Mutating a nanobody against RsfS

The target is ribosomal silencing factor RsfS, from Actinomycetota.

Target sequence: MTSRASLDNLPQLLLAAAQGAADLQATDLLALDVGDVLGITDWFLVASSSNTRQVRRVAEEVEVAVKGAGGDGPLRIEGMEDARWILLDFGMFVVHIFHDETRSFYDIERLWSDVPKISFDADGNPIS

Starting nanobody, numbered sequentially like the target: EVQLVESGGGLVQAGGSLRLSCVASGINISFNAMAWYRQPPGNERDWVATIFGRFTEYADSVKGRFTVSRDNAKNTLYLQMNSLEPEDTATYYCWDLPNRIWGQGTLVTVSS

Backbone model:
Amino acid sequence: MTSRASLDNLPQLLLAAAQGAADLQATDLLALDVGDVLGITDWFLVASSSNTRQVRRVAEEVEVAVKGAGGDGPLRIEGMEDARWILLDFGMFVVHIFHDETRSFYDIERLWSDVPKISFDADGNPIS
Amino acid sequence: EVQLVESGGGLVQAGGSLRLSCVASGINISFNAMAWYRQPPGNERDWVATIFGRFTEYADSVKGRFTVSRDNAKNTLYLQMNSLEPEDTATYYCWDLPNRIWGQGTLVTVSS
């Protein structure tokens, strides 16, 4: 899967999640095409916020946005109590919401440098 | 409930090998960054290795000797430790980064 064709392949529900995150001022939104690597999910959507309260609020808004777009709630949620890294497993895609410090520590862009990526602007729209 | 259970530790001669396992329940380790840490006697916990997707990273002190891997079907994280040295003696812990949860640890003792 290449990023040249990736905009047509982004799930509608993932786009709703990205919009929900952007509406709450999440930053560094990034979709990673992980399907060839993982096989059991197709995409990671990654977002960041500057404090744990906001990380938690972004996660809640992502849930609302996915439901509003006709999706089911996540199969599993991890990390909500600490809110430095929250994972929302929607099956076909997984949403990762990081506190900025945690995002920087793991250097997510470097760790996933070999998979196709789609960035988003501040309004939550994908950038080709 | 998230649980991590380490096993595979023991006594081994310098130059030997061990494989540690960490069985996870309540999470899917294939979606997470997972890590191994170790705590030498009387010291703080030190990072050893991280795996996230197909990417791995290692502390300089173990690079080339240790390999982190996972078996997603068994929801199990592994640490293959080769060319063990006495300074590798420690309790080894696996760590689930999103939930920030430790296992109970497994003791590795490397005799000279």

All structures and outcomes here come from a model's predictions, and real binding may differ.

1. What happens on changing the nanobody's phenylalanine 52 to asparagine and phenylalanine 55 to tyrosine, both in CDR2? The pair is predicted to be deleterious, so the starting design remains the baseline. Originally both rings touch the target's Leu111 and Trp112, and Phe52 also reaches Phe44 and Trp85. The variant cannot be placed with confidence. Greater polarity may suit this hydrophobic patch poorly, but neither mutation can be blamed individually.

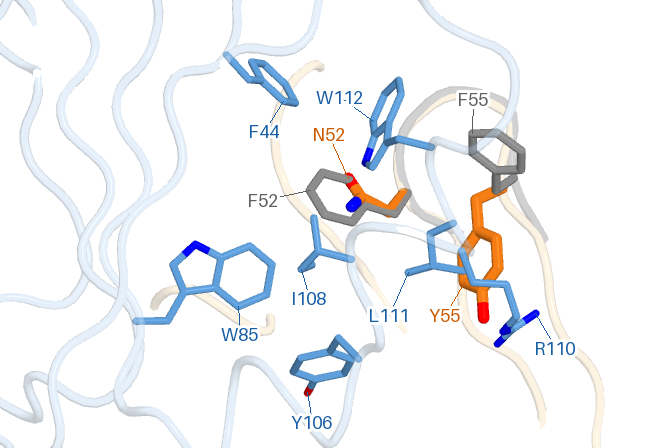
Phenylalanine 52 to asparagine and phenylalanine 55 to tyrosine, overlaid on the baseline pose near target Phe44, Trp85, Leu111 and Trp112, with old side chains gray, new ones orange and target residues blue. Here and below, any dashes link polar atoms that lie close in one sampled model; the text follows the consensus of the predictions, so the two can differ.

2. How does leucine 97 to tyrosine, in the nanobody's CDR3, fare? By the model, the variant is less likely to bind, and it is dropped. Leucine lies against the target's Trp85 and Tyr106, whereas tyrosine yields no reliable pose. Its larger ring may not fit beside those aromatic residues.

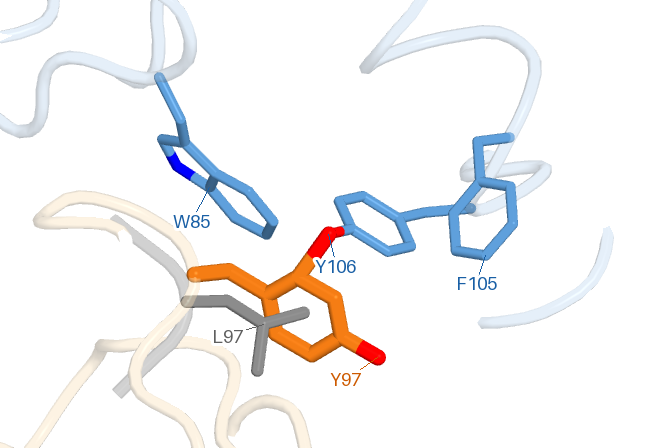
Leucine 97 to tyrosine, with target Trp85, Phe105 and Tyr106.

3. What about the nanobody's leucine 97 to aspartate? This is predicted to be highly advantageous and becomes the baseline. Aspartate keeps leucine's contacts with target Trp85 and Tyr106 and adds a hydrogen bond to Tyr106, suggesting that the site suits a compact acceptor. Elsewhere, nanobody Phe31 gains target Leu38, and Pro98 gains target Glu78 and Leu87. Nanobody Asn99 loses a hydrogen bond to the target's Gly79 backbone, and Arg100 its close packing with target Asp82.

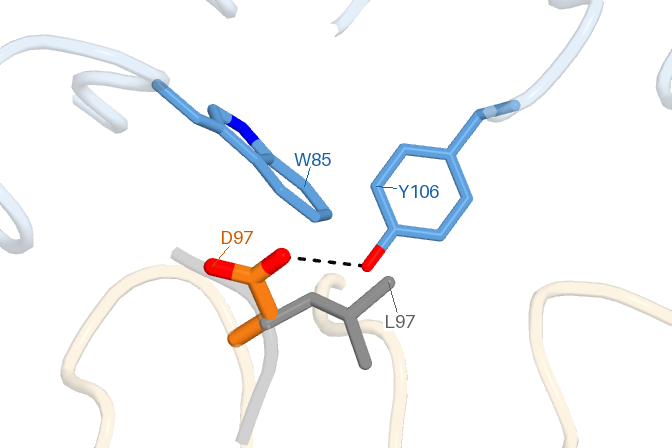
Leucine 97 to aspartate, with target Trp85 and Tyr106.

4. What follows from the nanobody's phenylalanine 52 to tryptophan together with arginine 100 to asparagine? The combination is predicted to be very damaging and is discarded. Tryptophan retains the CDR2 ring's contacts and adds the target's Phe44 and Phe98. In CDR3, a salt bridge to target Asp82 becomes a hydrogen bond, while the nanobody's positive charge near target Arg84 disappears. Crowding or the lost bridge could be responsible.

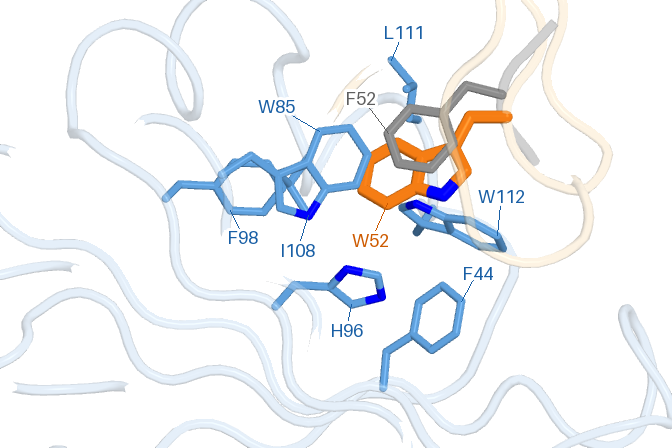
Phenylalanine 52 to tryptophan, among target residues including Phe44, Trp85, Phe98 and Trp112.

5. Does serine 30 to isoleucine, in the nanobody's CDR1, make a difference? The model makes this variant more likely to bind, and it is carried forward. Serine only grazes the target's Leu38 and Ile40, while isoleucine nestles against both, probably burying more of their nonpolar surface. Nanobody Arg100 also regains its packing with target Asp82.

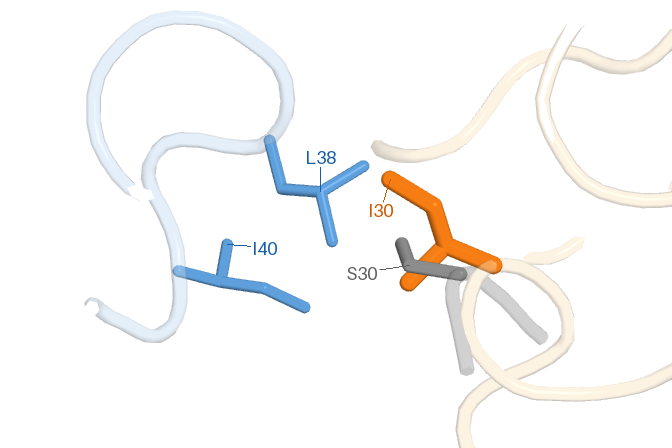
Serine 30 to isoleucine, with target Leu38 and Ile40.

6. What is the effect of the nanobody's proline 98 to glycine? It is predicted to be strongly deleterious and is not kept. This CDR3 proline rests against the target's Glu78, Trp85 and Leu87, but glycine merely brushes Gly79 and Trp85. The neighboring nanobody Asp97 also loses contact with Trp85. Proline's rigid ring may both supply packing and hold the loop in shape.

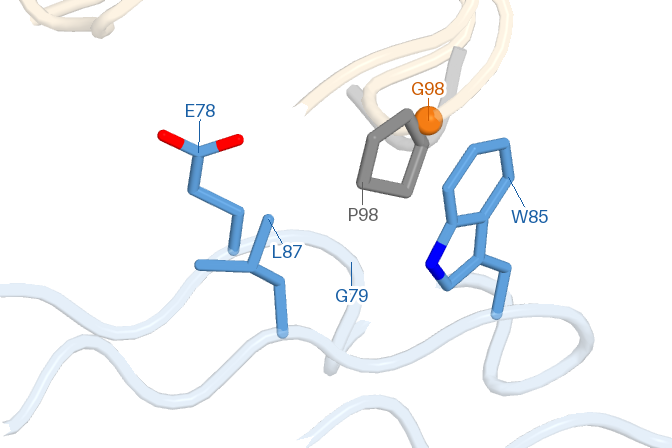
Proline 98 to glycine, with target Glu78, Gly79, Trp85 and Leu87.

7. How does the nanobody respond to asparagine 28 to serine, in CDR1? It becomes less likely to bind, by the model, so the baseline stands. Asparagine has only a glancing contact with target Ile40, and serine is similarly peripheral to target Ile40 and Arg76. These contacts do not explain the decline.

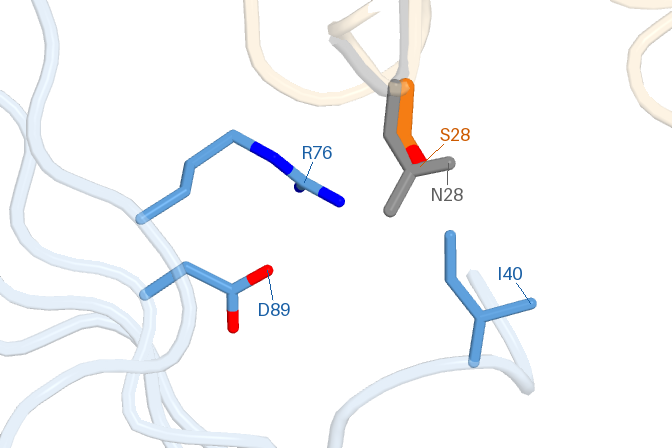
Asparagine 28 to serine, with target Ile40, Arg76 and Asp89.

8. What comes of the nanobody's isoleucine 27 to lysine and arginine 54 to asparagine? Together they are predicted to be severely damaging and are set aside. In CDR1, lysine trades isoleucine's packing against target Glu78 for a salt bridge with it, and lies against the like-charged target Arg76. In CDR2, asparagine loses arginine's salt bridge to target Asp114 and most of its contact with target Val37. Either site could account for the result.

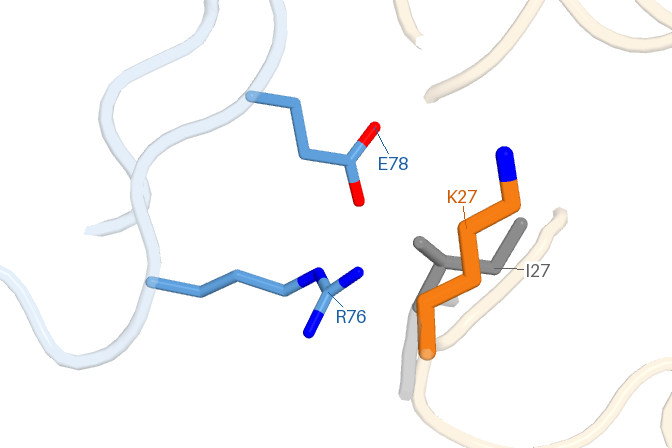
Isoleucine 27 to lysine, with target Arg76 and Glu78.

9. And the nanobody's proline 98 to arginine? This variant is far less likely to bind, by the model, and is dropped. Arginine preserves proline's contacts with target Glu78, Trp85 and Leu87 and even forms a salt bridge with Glu78. However, nanobody Asn32 loses its hydrogen bond to Glu78, and Asp97 no longer lies snugly against target Trp85 or Tyr106. Local contacts apparently cannot replace proline's support for the surrounding interface.

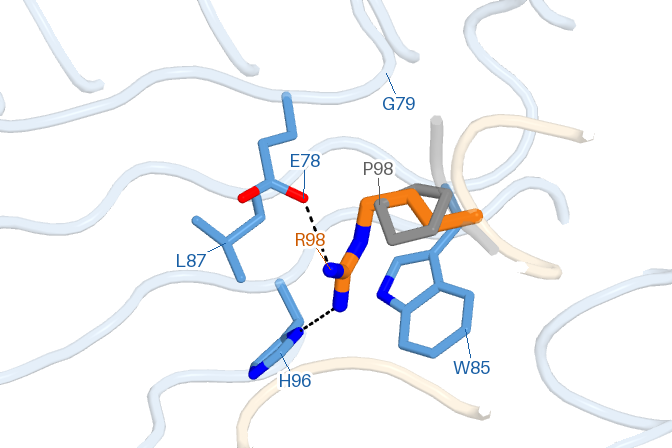
Proline 98 to arginine, near target Glu78, Trp85 and Leu87.

10. What does the nanobody's proline 98 to asparagine do? The prediction is again strongly deleterious, leaving the baseline unchanged. Asparagine keeps target Trp85 but gives up Glu78 and Leu87. Nanobody Asp97 loses its Trp85 contact, as it does with glycine and arginine at position 98, which suggests that proline helps position its neighbor.

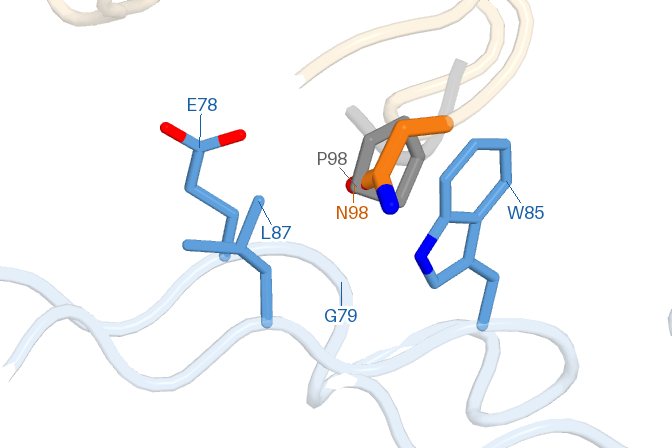
Proline 98 to asparagine, with target Glu78, Gly79, Trp85 and Leu87.

11. How do the nanobody's asparagine 32 to arginine and phenylalanine 55 to glycine work together? They are predicted to be beneficial, and both enter the baseline. In CDR1, a hydrogen bond to target Glu78 becomes a salt bridge, and the arginine also lies against target Trp85. In CDR2, glycine replaces the ring's packing against target Leu111 with a backbone-to-backbone hydrogen bond. Nanobody Trp47, Thr50 and Phe52 gain target Phe105, Tyr106 and Phe44 respectively, while Ile27 and Pro98 lose target Glu78, and Phe52 loses Tyr106. The interface seems to resettle, and neither mutation can be credited alone.

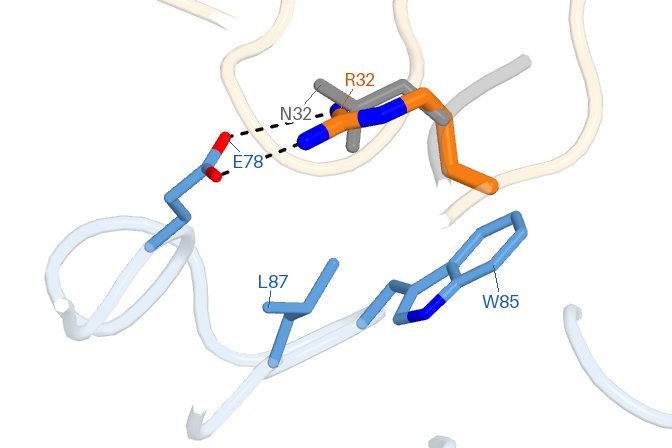
Asparagine 32 to arginine, with target Glu78, Trp85 and Leu87.

12. What happens with glycine 53 to leucine, in the nanobody's CDR2? The model finds binding much less likely, and glycine stays. Glycine skims the target's Val37 and Trp112, whereas leucine presses against Val34, Leu38, Phe44 and Trp112. Yet nanobody Trp47, Thr50 and Arg100 lose their packing with target Phe105, Tyr106 and Asp82 respectively. The added side chain may wedge the partners apart or distort the loop.

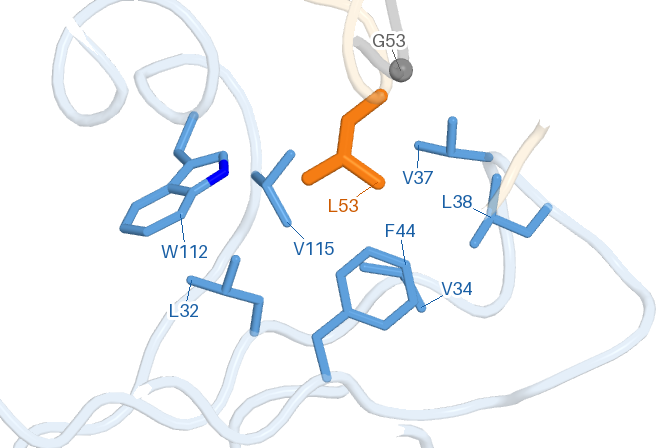
Leucine in place of glycine 53, among target residues including Val34, Leu38, Phe44 and Trp112.

13. What results from the nanobody's arginine 54 to tyrosine? It is predicted to be highly damaging and is not retained. Both side chains touch target Val37, though nanobody Trp47 loses target Phe105. The contacts do little to explain so large a change. Arginine's charge may matter, since it bridges to target Asp114 in an earlier baseline, but that bridge is absent from the current one.

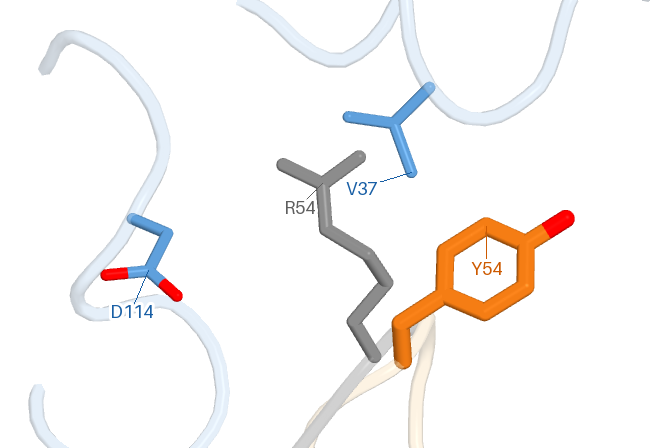
Arginine 54 to tyrosine, with target Val37 and Asp114.

14. What changes with the nanobody's arginine 100 to lysine? This mutation is predicted to be neutral, and the baseline keeps arginine. Both side chains lie against target Asp82, form a salt bridge with it and sit near the positive target Arg84. Either long, positive side chain seems to serve.

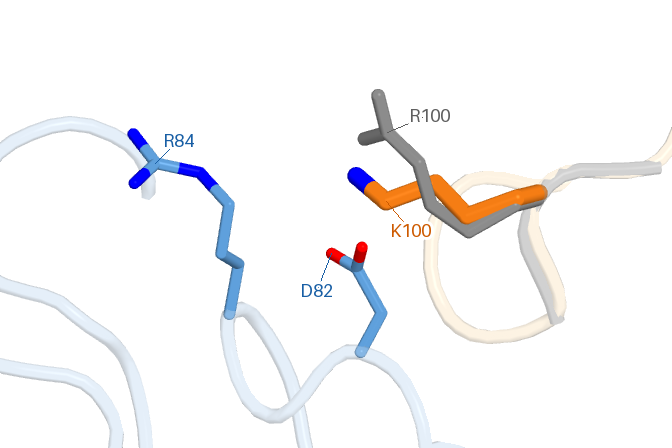
Arginine 100 to lysine, with target Asp82 and Arg84.

15. What of the nanobody's aspartate 97 to glycine combined with proline 98 to phenylalanine? The pair is predicted to be very deleterious and is discarded. In the baseline both residues touch target Trp85, and aspartate hydrogen-bonds to target Tyr106. The variant has no trustworthy pose. Removing both the acceptor and the rigid ring may unsettle CDR3, though their shares cannot be separated.

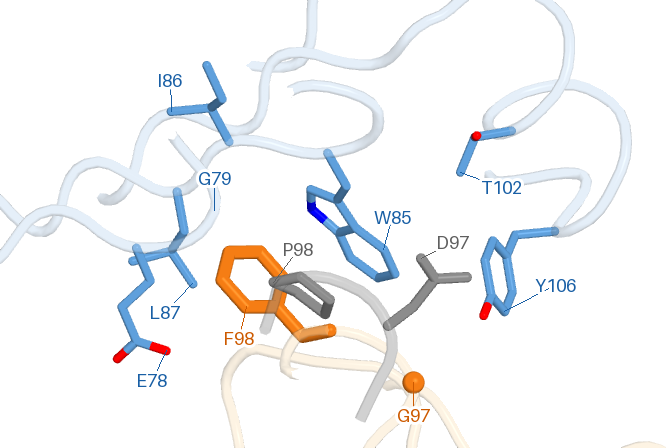
Aspartate 97 to glycine and proline 98 to phenylalanine, near target Trp85, Leu87 and Tyr106.

16. How does the nanobody's glycine 53 to tyrosine turn out? Binding is far less likely, by the model, so the baseline holds. Glycine sits lightly beside target Val37 and Trp112, but with tyrosine the model settles on no clear arrangement. Taken with the leucine trial, this suggests that the position cannot accommodate bulk.

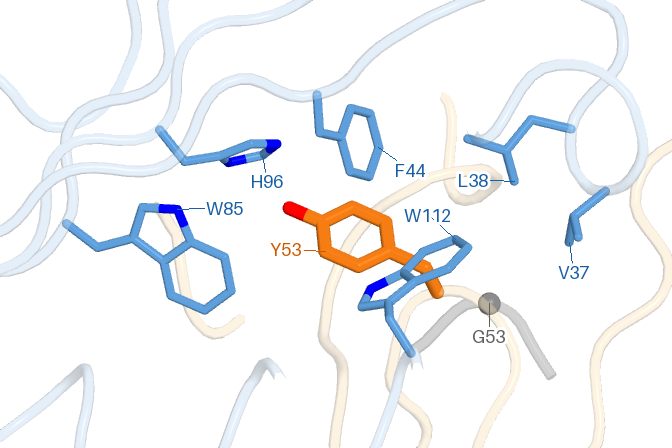
Glycine 53 to tyrosine, overlaid on the baseline pose near target Val37, Leu38, Phe44 and Trp112.

17. What does phenylalanine 31 to lysine do in the nanobody's CDR1? It is predicted to be severely damaging, and phenylalanine remains. The ring sits among the target's Ile40, Thr41, Phe44 and Val94, while the lysine variant cannot be positioned reliably. A charged side chain is probably costly in this largely nonpolar pocket.

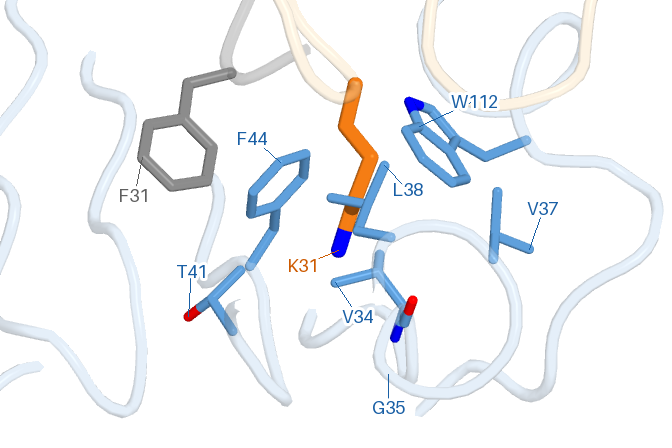
Phenylalanine 31 to lysine, overlaid on the baseline pose near target Leu38, Thr41 and Phe44.

The best design is the baseline from trial 11, carrying serine 30 to isoleucine, asparagine 32 to arginine, phenylalanine 55 to glycine and leucine 97 to aspartate. By the model, it is far more likely to bind than the starting nanobody, and its interface is confidently predicted.

Final sequence: EVQLVESGGGLVQAGGSLRLSCVASGINIIFRAMAWYRQPPGNERDWVATIFGRGTEYADSVKGRFTVSRDNAKNTLYLQMNSLEPEDTATYYCWDDPNRIWGQGTLVTVSS

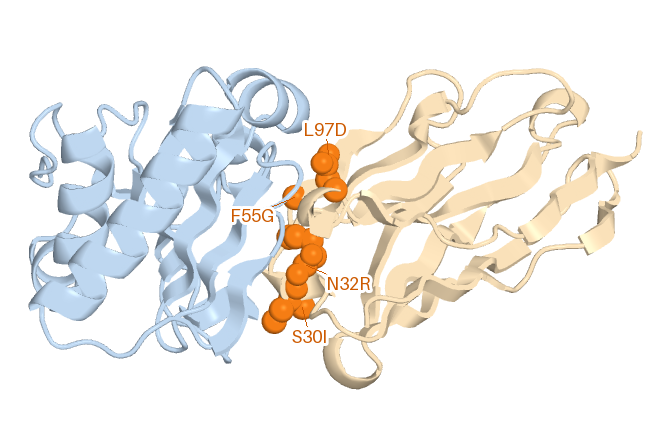
The final complex, with the target pale blue, the nanobody pale orange and side chains that differ from the start as orange spheres.

The predictions favor a binder that covers the hydrophobic surface of RsfS and pairs with the polar groups around it. Nonpolar nanobody residues carry much of the interface: Ile30 against target Leu38 and Ile40, Phe31 in the adjoining pocket, and Phe52 among target Phe44, Trp85, Ile108, Leu111 and Trp112. In CDR3, they favor a compact acceptor, Asp97, for target Tyr106, followed by a rigid Pro98 against target Trp85.

Charges complete the modelled interface, with nanobody Arg32 meeting target Glu78, arginine or lysine at 100 meeting target Asp82, and Glu57 meeting target Arg110. Arg32 is supported only jointly with Gly55, whose backbone bonds to target Leu111. The predictions also favor keeping nanobody Asn28 and Arg54, for less clear reasons. They disfavor bulk at nanobody position 53, tyrosine at 97, lysine at 31 and every tested replacement for Pro98. An extra contact or salt bridge is not expected to help when it disturbs the rest of the interface.